The surface covered by this nanobody on its target, a DUF4326 domain-containing protein, was largely helical, with glutamates flanking a patch of nonpolar side chains. All structures and effects on binding described here were computed rather than measured.

Target sequence: MEYITPVLINRHKGEFDVYIGRGTIWGNPHPIDPGQGISRQISIEMYREHLYKCLEDGTITVKDVLSLSGKRIGCSCSPLPCHGDVIIEVFNCIVEMLEE

Starting nanobody, numbered sequentially along the chain: QVQLQESGGGLVQPGGSLRLSCAASGFTFSKYAMSWVRQAPGEGREWVSYIRNYRGTTYYADSVKGRFTIARDNVKNTLYLLMDSLKSDDTAVYYCARSFPGFRPDDPNDEFYVWGQGTQVTVSS

Structure prediction before any mutation:
């Protein structure tokens, strides 16, 4: 099976297939919050830890990540860096292992 | 192309220590989580330990917690398993393997597509 990297779409600027924001399994529970010292960079790194824990406890599975193949994944932040970039990073890592 | 080579096994008395090494080549080692898996004679494979590619977070099987330490050196592309307080039940061939991100010992999708030939550890008085 050939896997195709998901593409980030700003949900306010284009059509998408899968929403990855709040209320979904993909949502970032650590939003940018300057009042608590949570910058964009810090929020993304906190999401990275969250996603790895979800994968480790089965809340999100390898199969869930692979289901994003070929999908337009909708966020509110593109072209700015966001948690969607972490999802794509993990997707690509899994695919590289499967295609070796 | 992608290769993992284990070494450092041997014969040791109960209570002894060994350090296993796994040399990795043919891929960007720092991008991948890594595991140690062992197989005793006549038994299935048993996951031993896991280390993330990110922040170096580690996990251990209950049978080895407090006795084994997994470590990685991303400059030398080498994975390690430091084994202390060895018991006869630790006798097995030990393999290193690339792991999916978020590897879980009971996940039915946990296939090791790349692993080495293994190194024998024998704990005997």
């Amino acid at each position: 099976m050939e896997y195709i990297t998901p593409v980030l779409i700003n949900r306010h600027k284009g059509e998408f297939d899968v929403y990855i924001g709040r209320g979904t399994i993909w949502g970032n529970p650590h939003p940018i919050d300057p009042g608590q010292g949570i910058s964009r960079q810090i929020s993304i790194e906190m999401y990275r830890e969250h996603l790895y824990k979800c994968l480790e406890d089965g809340t999100i599975t390898v199969k869930d990540v692979l289901s994003l193949s070929g999908k337009r994944i909708g966020c509110s932040c593109s072209p700015l860096p966001c948690h969607g970039d972490v999802i794509i990073e993990v997707f690509n890592c899994i695919v590289e292992m499967l295609e070796e | 192309q992608v290769q993992l080579q284990e070494s450092g096994g041997g014969l040791v008395q109960p209570g002894g220590s060994l350090r296993l090494s796994c040399a990795a080549s043919g891929f960007t080692f720092s991008k991948y989580a890594m595991s140690w898996v062992r197989q005793a004679p006549g038994e299935g494979r048993e996951w031993v330990s896991y280390i993330r590619n990110y922040r170096g977070t580690t996990y251990y099987a209950d049978s080895v917690k407090g006795r084994f330490t997994i470590a990685r050196d991303n400059v030398k592309n080498t994975l390690y398993l430091l084994m202390d307080s060895l018991k006869s039940d630790d006798t097995a061939v030990y393999y290193c393997a690339r792991s999916f991100p978020g590897f879980r010992p009971d996940d039915p999708n946990d296939e090791f597509y790349v692993w080495g030939q293994g190194t024998q550890v024998t704990v005997s008085s």

In the binder's CDR2 loop, Arg52, Asn53, Tyr54 and Tyr59 faced the target helix bearing Glu49, Tyr52 and Glu56. In CDR3, Phe100 and Pro101 covered the target's nonpolar patch around Ile94 and Met97. Each variant was made from the baseline, meaning the best design so far, and compared with it.

Ala33Asn replaced a CDR1 residue that had no lasting contact with the target. Predicted affinity declined from the baseline. The variant could not be placed reliably on the target, so no contacts explained the decline.

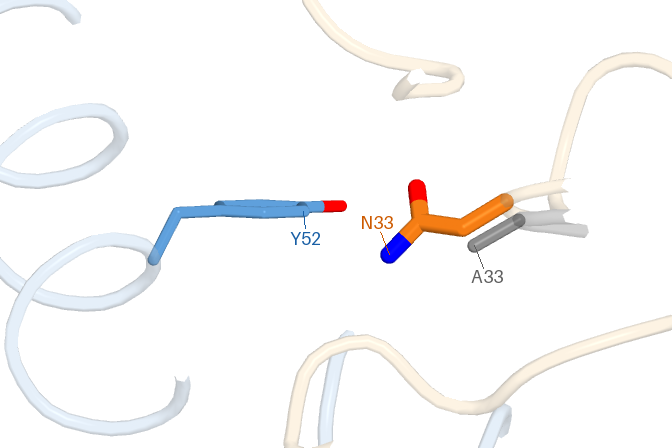
Ala33Asn near target Tyr52, with the old side chain in gray, the new one in orange and the target in blue. Throughout, dashed lines are the polar contacts of just the one model drawn; some don't hold up in repeat predictions, and the text doesn't count them.

Arg52Lys/Ser99Leu changed an arginine that formed salt bridges with target Glu49 and Glu56 and lay against Tyr52, and a serine that grazed target Met97. For this variant, predicted affinity fell. No dependable binding geometry emerged. Lysine may span two carboxylates less well than arginine's broad guanidinium group, although the leucine could also have been responsible.

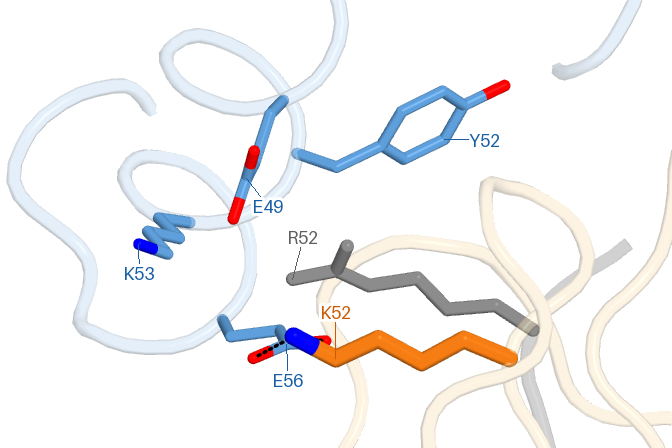
Arg52Lys with target Glu49, Tyr52, Lys53 and Glu56.

In Lys31Trp/Arg104Asn, the original lysine brushed target Cys93, while the arginine rested on target Glu56, Asp57 and Gly58. The pair appeared to leave predicted affinity lower, and the modelled complex was uncertain. Removing two positive charges may have been unhelpful against an acidic surface.

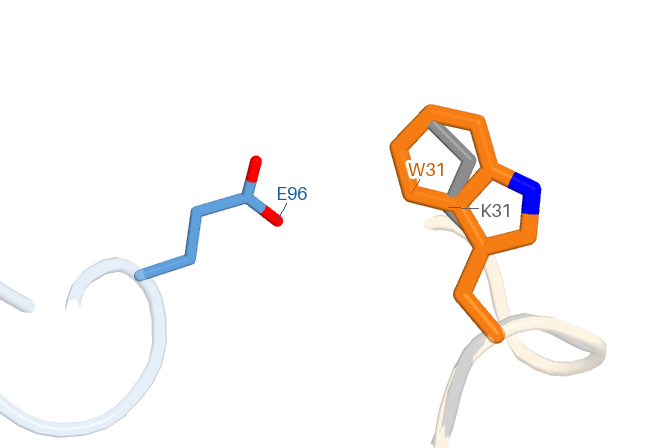
Lys31Trp, superimposed on the baseline pose, with target Glu96.

Tyr54Arg/Arg104Gln altered the same arginine along with a tyrosine that lay against target Arg48, Glu49 and Tyr52. Computed against the baseline, the outcome was negative for binding. The new contacts could not be assigned, but a positive charge beside target Arg48 was one plausible liability.

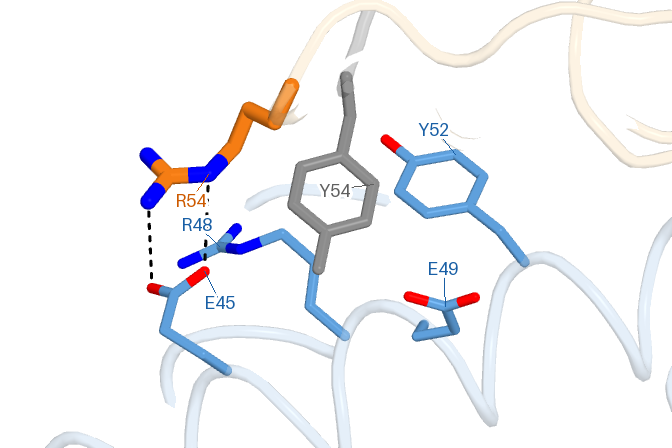
Tyr54Arg with target Glu45, Arg48, Glu49 and Tyr52.

Tyr54Phe/Gly102Lys removed that tyrosine's hydroxyl and added a long side chain where a CDR3 glycine skimmed target Tyr52, Leu55 and Glu56. The prediction was a decline in affinity, with no trustworthy pose. Either the loss of a polar group or crowding at the glycine site could have accounted for it.

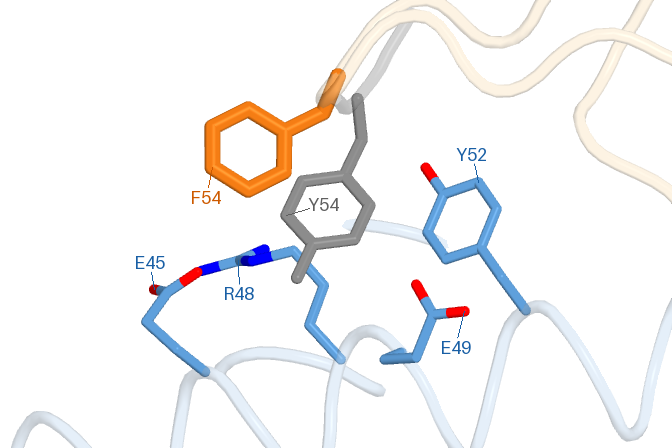
Tyr54Phe, superimposed on the baseline pose, with target Glu45, Arg48, Glu49 and Tyr52.

Phe112Leu/Tyr113Trp lay late in CDR3, where the phenylalanine had no persistent target contact and the tyrosine only just reached target Met97. For this variant, predicted affinity improved, and both replacements entered the baseline. Binder Leu112 now packed against target Leu98, Trp113 held no steady contact, and binder Arg104 lost its packing on target Glu56. The new nonpolar contact was a likely contributor, though neither replacement was tested alone.

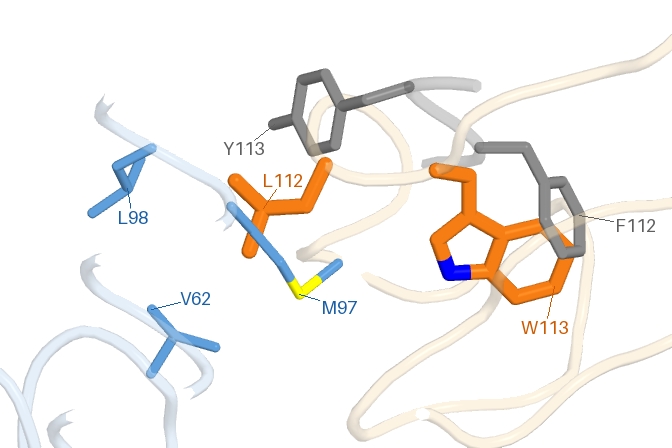
Phe112Leu/Tyr113Trp with target Val62, Met97 and Leu98, the old binder superimposed on the new pose.

Lys31Arg/Phe103Leu changed a lysine that, in this baseline, lay against target Cys93 and formed a salt bridge with Glu96, and a CDR3 phenylalanine that grazed target Glu56. Predicted affinity seemed to stay about where it was, and the baseline was kept. Arg31 only brushed target Cys93, while Leu103 settled on target Val62 and Met97, and binder Pro101 gained contact with target Glu56. Losses and gains may have cancelled.

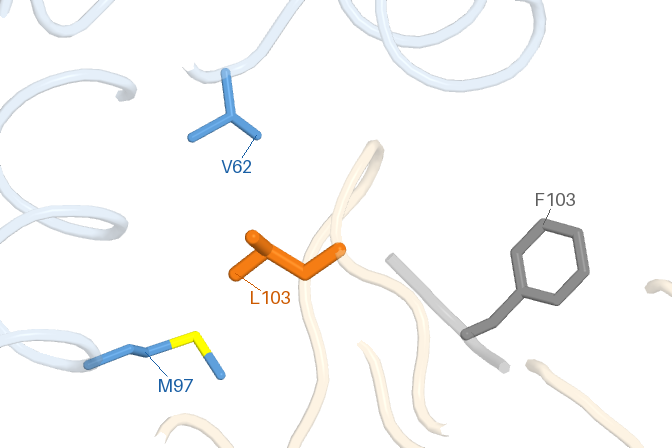
Phe103Leu with target Val62 and Met97, the old binder superimposed on the new pose.

Phe100Pro/Trp113Val removed a ring that covered target Val90, Cys93, Ile94 and Met97, together with the unengaged tryptophan. The computed outcome was positive for binding, and this variant became the baseline. Pro100 retained only target Met97, and Val113 made no lasting contact. However, binder Phe103 gained packing on target Leu55 and Thr61, and binder Leu112 on target Met97. Proline restricts the backbone and may have shaped the loop to seat these residues, although its effect was not separated from that of the valine.

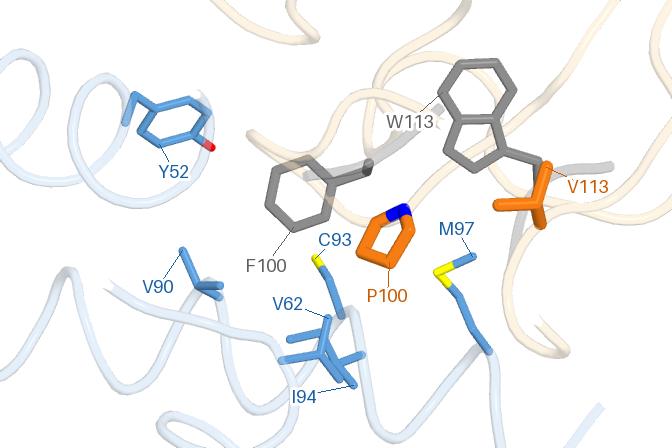
Phe100Pro/Trp113Val with target Tyr52, Val62, Val90, Cys93, Ile94 and Met97.

Pro100Ser/Phe103Asn put polar residues in place of the proline on target Met97 and the ring on target Leu55, Thr61 and Val62. Predicted affinity showed a large decline from the baseline, and no reliable complex was obtained. Small polar side chains probably covered this mostly nonpolar surface poorly, and serine may also have loosened the loop.

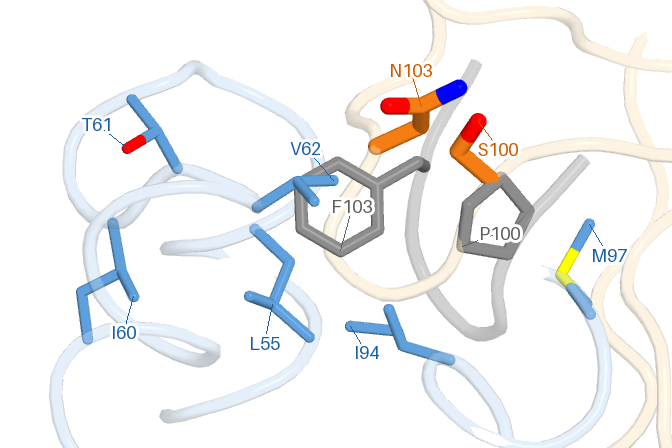
Pro100Ser/Phe103Asn, superimposed on the baseline pose, with target Leu55, Thr61, Val62 and Met97.

Lys31Arg alone exchanged the lysine that contacted target Cys93 and Glu96 for another basic residue. For this variant, modelled affinity declined. The salt bridge survived, but the packing on Cys93 was lost, as was that of binder Leu112 on target Met97. Charge alone apparently did not reproduce the lysine's fit.

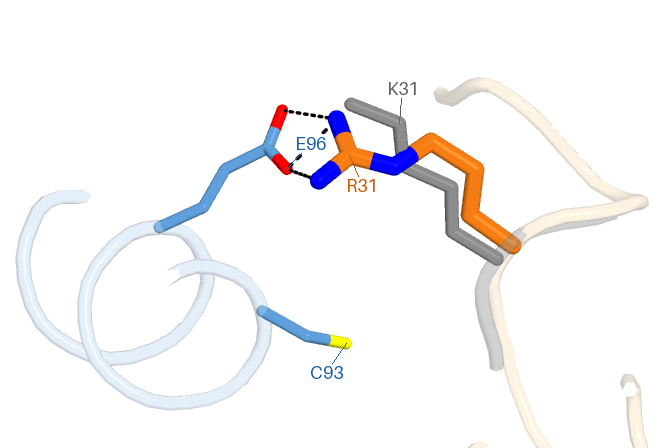
Lys31Arg with target Cys93 and Glu96.

Lys31Arg/Phe103Leu was then applied to the Pro100 baseline, with the lysine still on target Cys93 and Glu96 and the ring on target Leu55, Thr61 and Val62. It appeared to leave predicted affinity far lower. Arg31 kept the salt bridge, but Leu103 found no steady contact. A previously neutral pair had become costly, probably because the phenylalanine now had packing to lose.

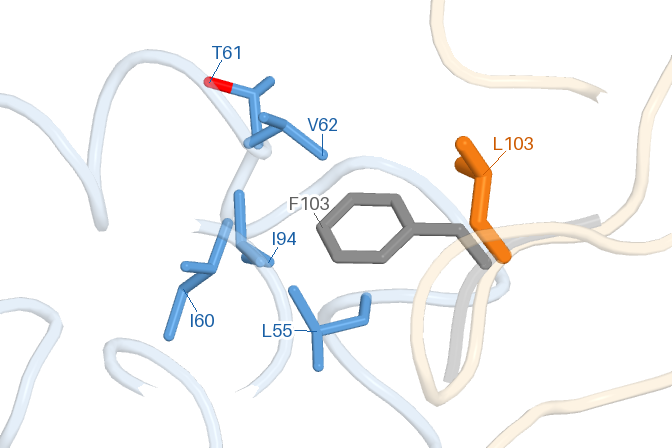
Phe103Leu with target Leu55, Ile60, Thr61, Val62 and Ile94.

Lys31Trp placed an indole at the site beside target Cys93 and Glu96. Computed against the baseline, the outcome was strongly negative for binding. The tryptophan lay against target Glu89 and Cys93 and made a backbone hydrogen bond with target Tyr52, but the salt bridge disappeared and the binder shifted. Binder Tyr54 lost its hydrogen bonds to target Glu49, and binder Tyr50 its packing on target Glu56. New contacts from binder Thr57, Pro101 and Arg104 evidently did not compensate.

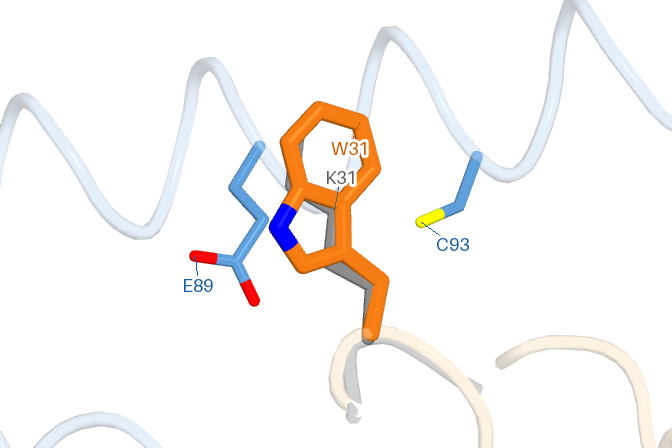
Lys31Trp with target Glu89 and Cys93, the old binder superimposed on the new pose.

Ser99Thr/Phe103Leu changed the serine at the edge of target Met97 and the ring on target Leu55, Thr61 and Val62. The predicted result was a decline in affinity. Thr99 still only grazed the methionine, Leu103 was unengaged, and binder Leu112 lost its contact with that methionine. Reduced nonpolar packing was the likely cause.

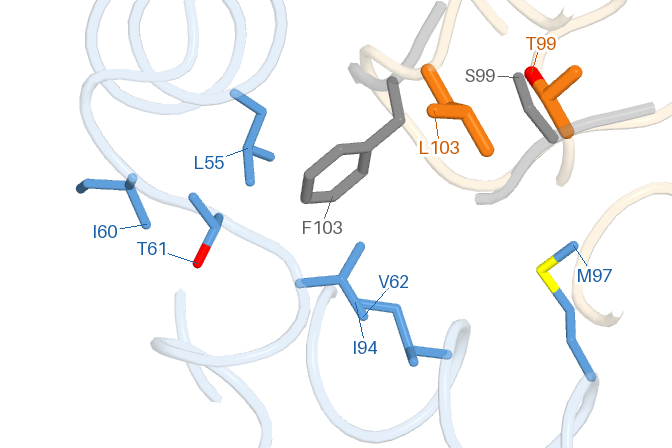
Ser99Thr/Phe103Leu with target Leu55, Thr61, Val62 and Met97.

Phe103Leu by itself replaced the same ring on target Leu55, Thr61 and Val62. For this variant, predicted affinity fell steeply. Leucine again held no contact, although binder Tyr54 gained a hydrogen bond to the backbone of target Arg48. The site seemed to need the ring's reach and flat face as well as its hydrophobicity. The milder decline alongside Ser99Thr suggested some compensation, which the contacts did not explain.

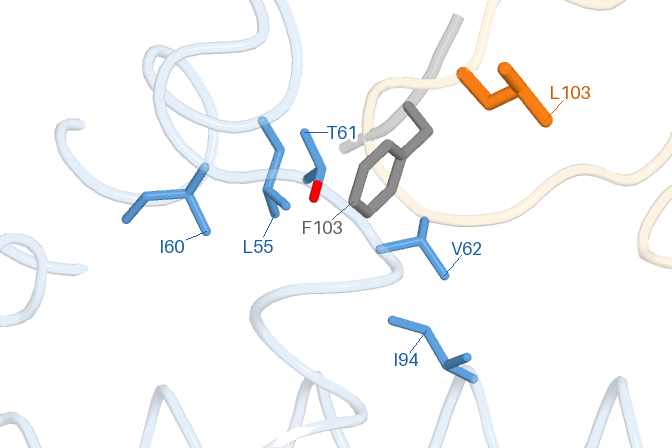
Phe103Leu alone, with target Leu55, Ile60, Thr61, Val62 and Ile94.

Arg52Ser/Leu112Asn replaced the arginine bridging target Glu49 and Glu56 and the leucine lying on target Val62, Met97 and Leu98. The pair seemed to leave expected affinity much lower, and the binder's position was unresolved. Salt bridges and nonpolar packing were presumably lost together, with the share of each unknown.

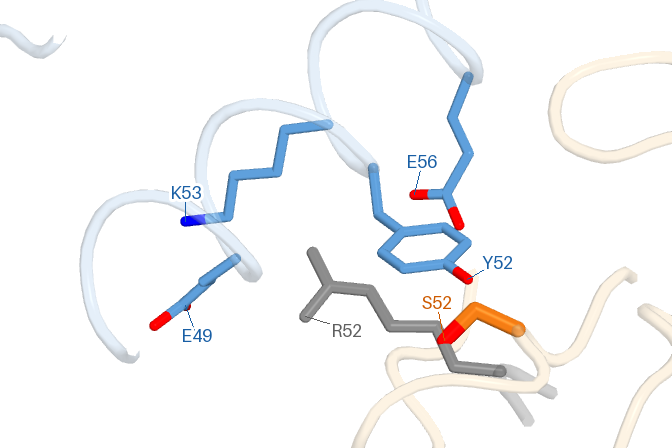
Arg52Ser with target Glu49, Tyr52, Lys53 and Glu56.

Pro108Glu changed a CDR3 proline that had no sustained contact with the target. The computed outcome was positive for binding, and the replacement was kept. Glu108 packed against target Thr61 and formed a hydrogen bond with it. The longer polar side chain probably extended the interface to a partner that proline could not reach.

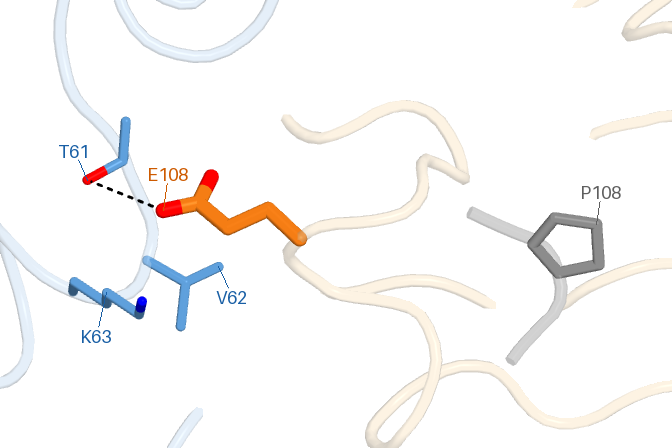
Pro108Glu with target Thr61, Val62 and Lys63, the old binder superimposed on the new pose.

The best design thus carried Phe100Pro/Pro108Glu/Phe112Leu/Tyr113Val. It was predicted to bind far better than the starting nanobody, and its interface was modelled with confidence.

Final sequence: QVQLQESGGGLVQPGGSLRLSCAASGFTFSKYAMSWVRQAPGEGREWVSYIRNYRGTTYYADSVKGRFTIARDNVKNTLYLLMDSLKSDDTAVYYCARSPPGFRPDDENDELVVWGQGTQVTVSS

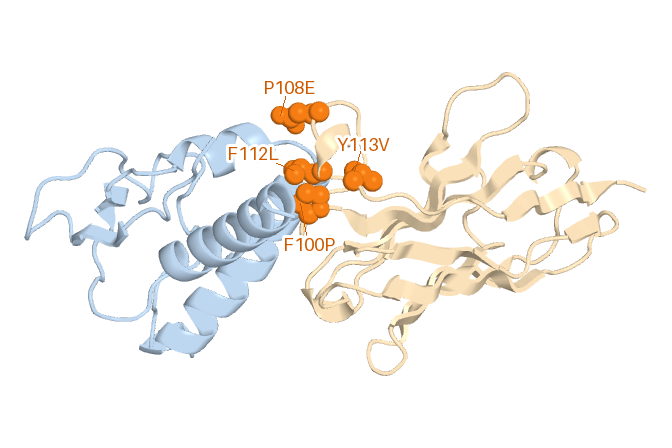
The final complex, with the target in pale blue, the binder in pale orange and the side chains that differ from the start as orange spheres.

Overall, the predictions favored a binder that met the target's glutamates with basic and hydrogen-bonding side chains. Binder Arg52 paired with target Glu49 and Glu56, binder Tyr54 packed along the same helix and hydrogen-bonded to Glu49, and binder Lys31 paired with target Glu96. Binder Arg55 and Arg98 added salt bridges but were never varied.

On the nonpolar surface, they favored an aromatic ring at binder position 103 against target Leu55, Thr61 and Val62, and a leucine at 112 against target Val62, Met97 and Leu98. These went with a proline at binder position 100, which may have shaped the loop, and a glutamate at 108 that reached target Thr61. Once the loop was arranged in this way, the replacements to avoid were leucine at 103 and arginine or tryptophan at 31. Variants that gave up binder Arg52, Tyr54 or Arg104, or made the nonpolar CDR3 contacts polar, were also disfavored, although each carried two replacements.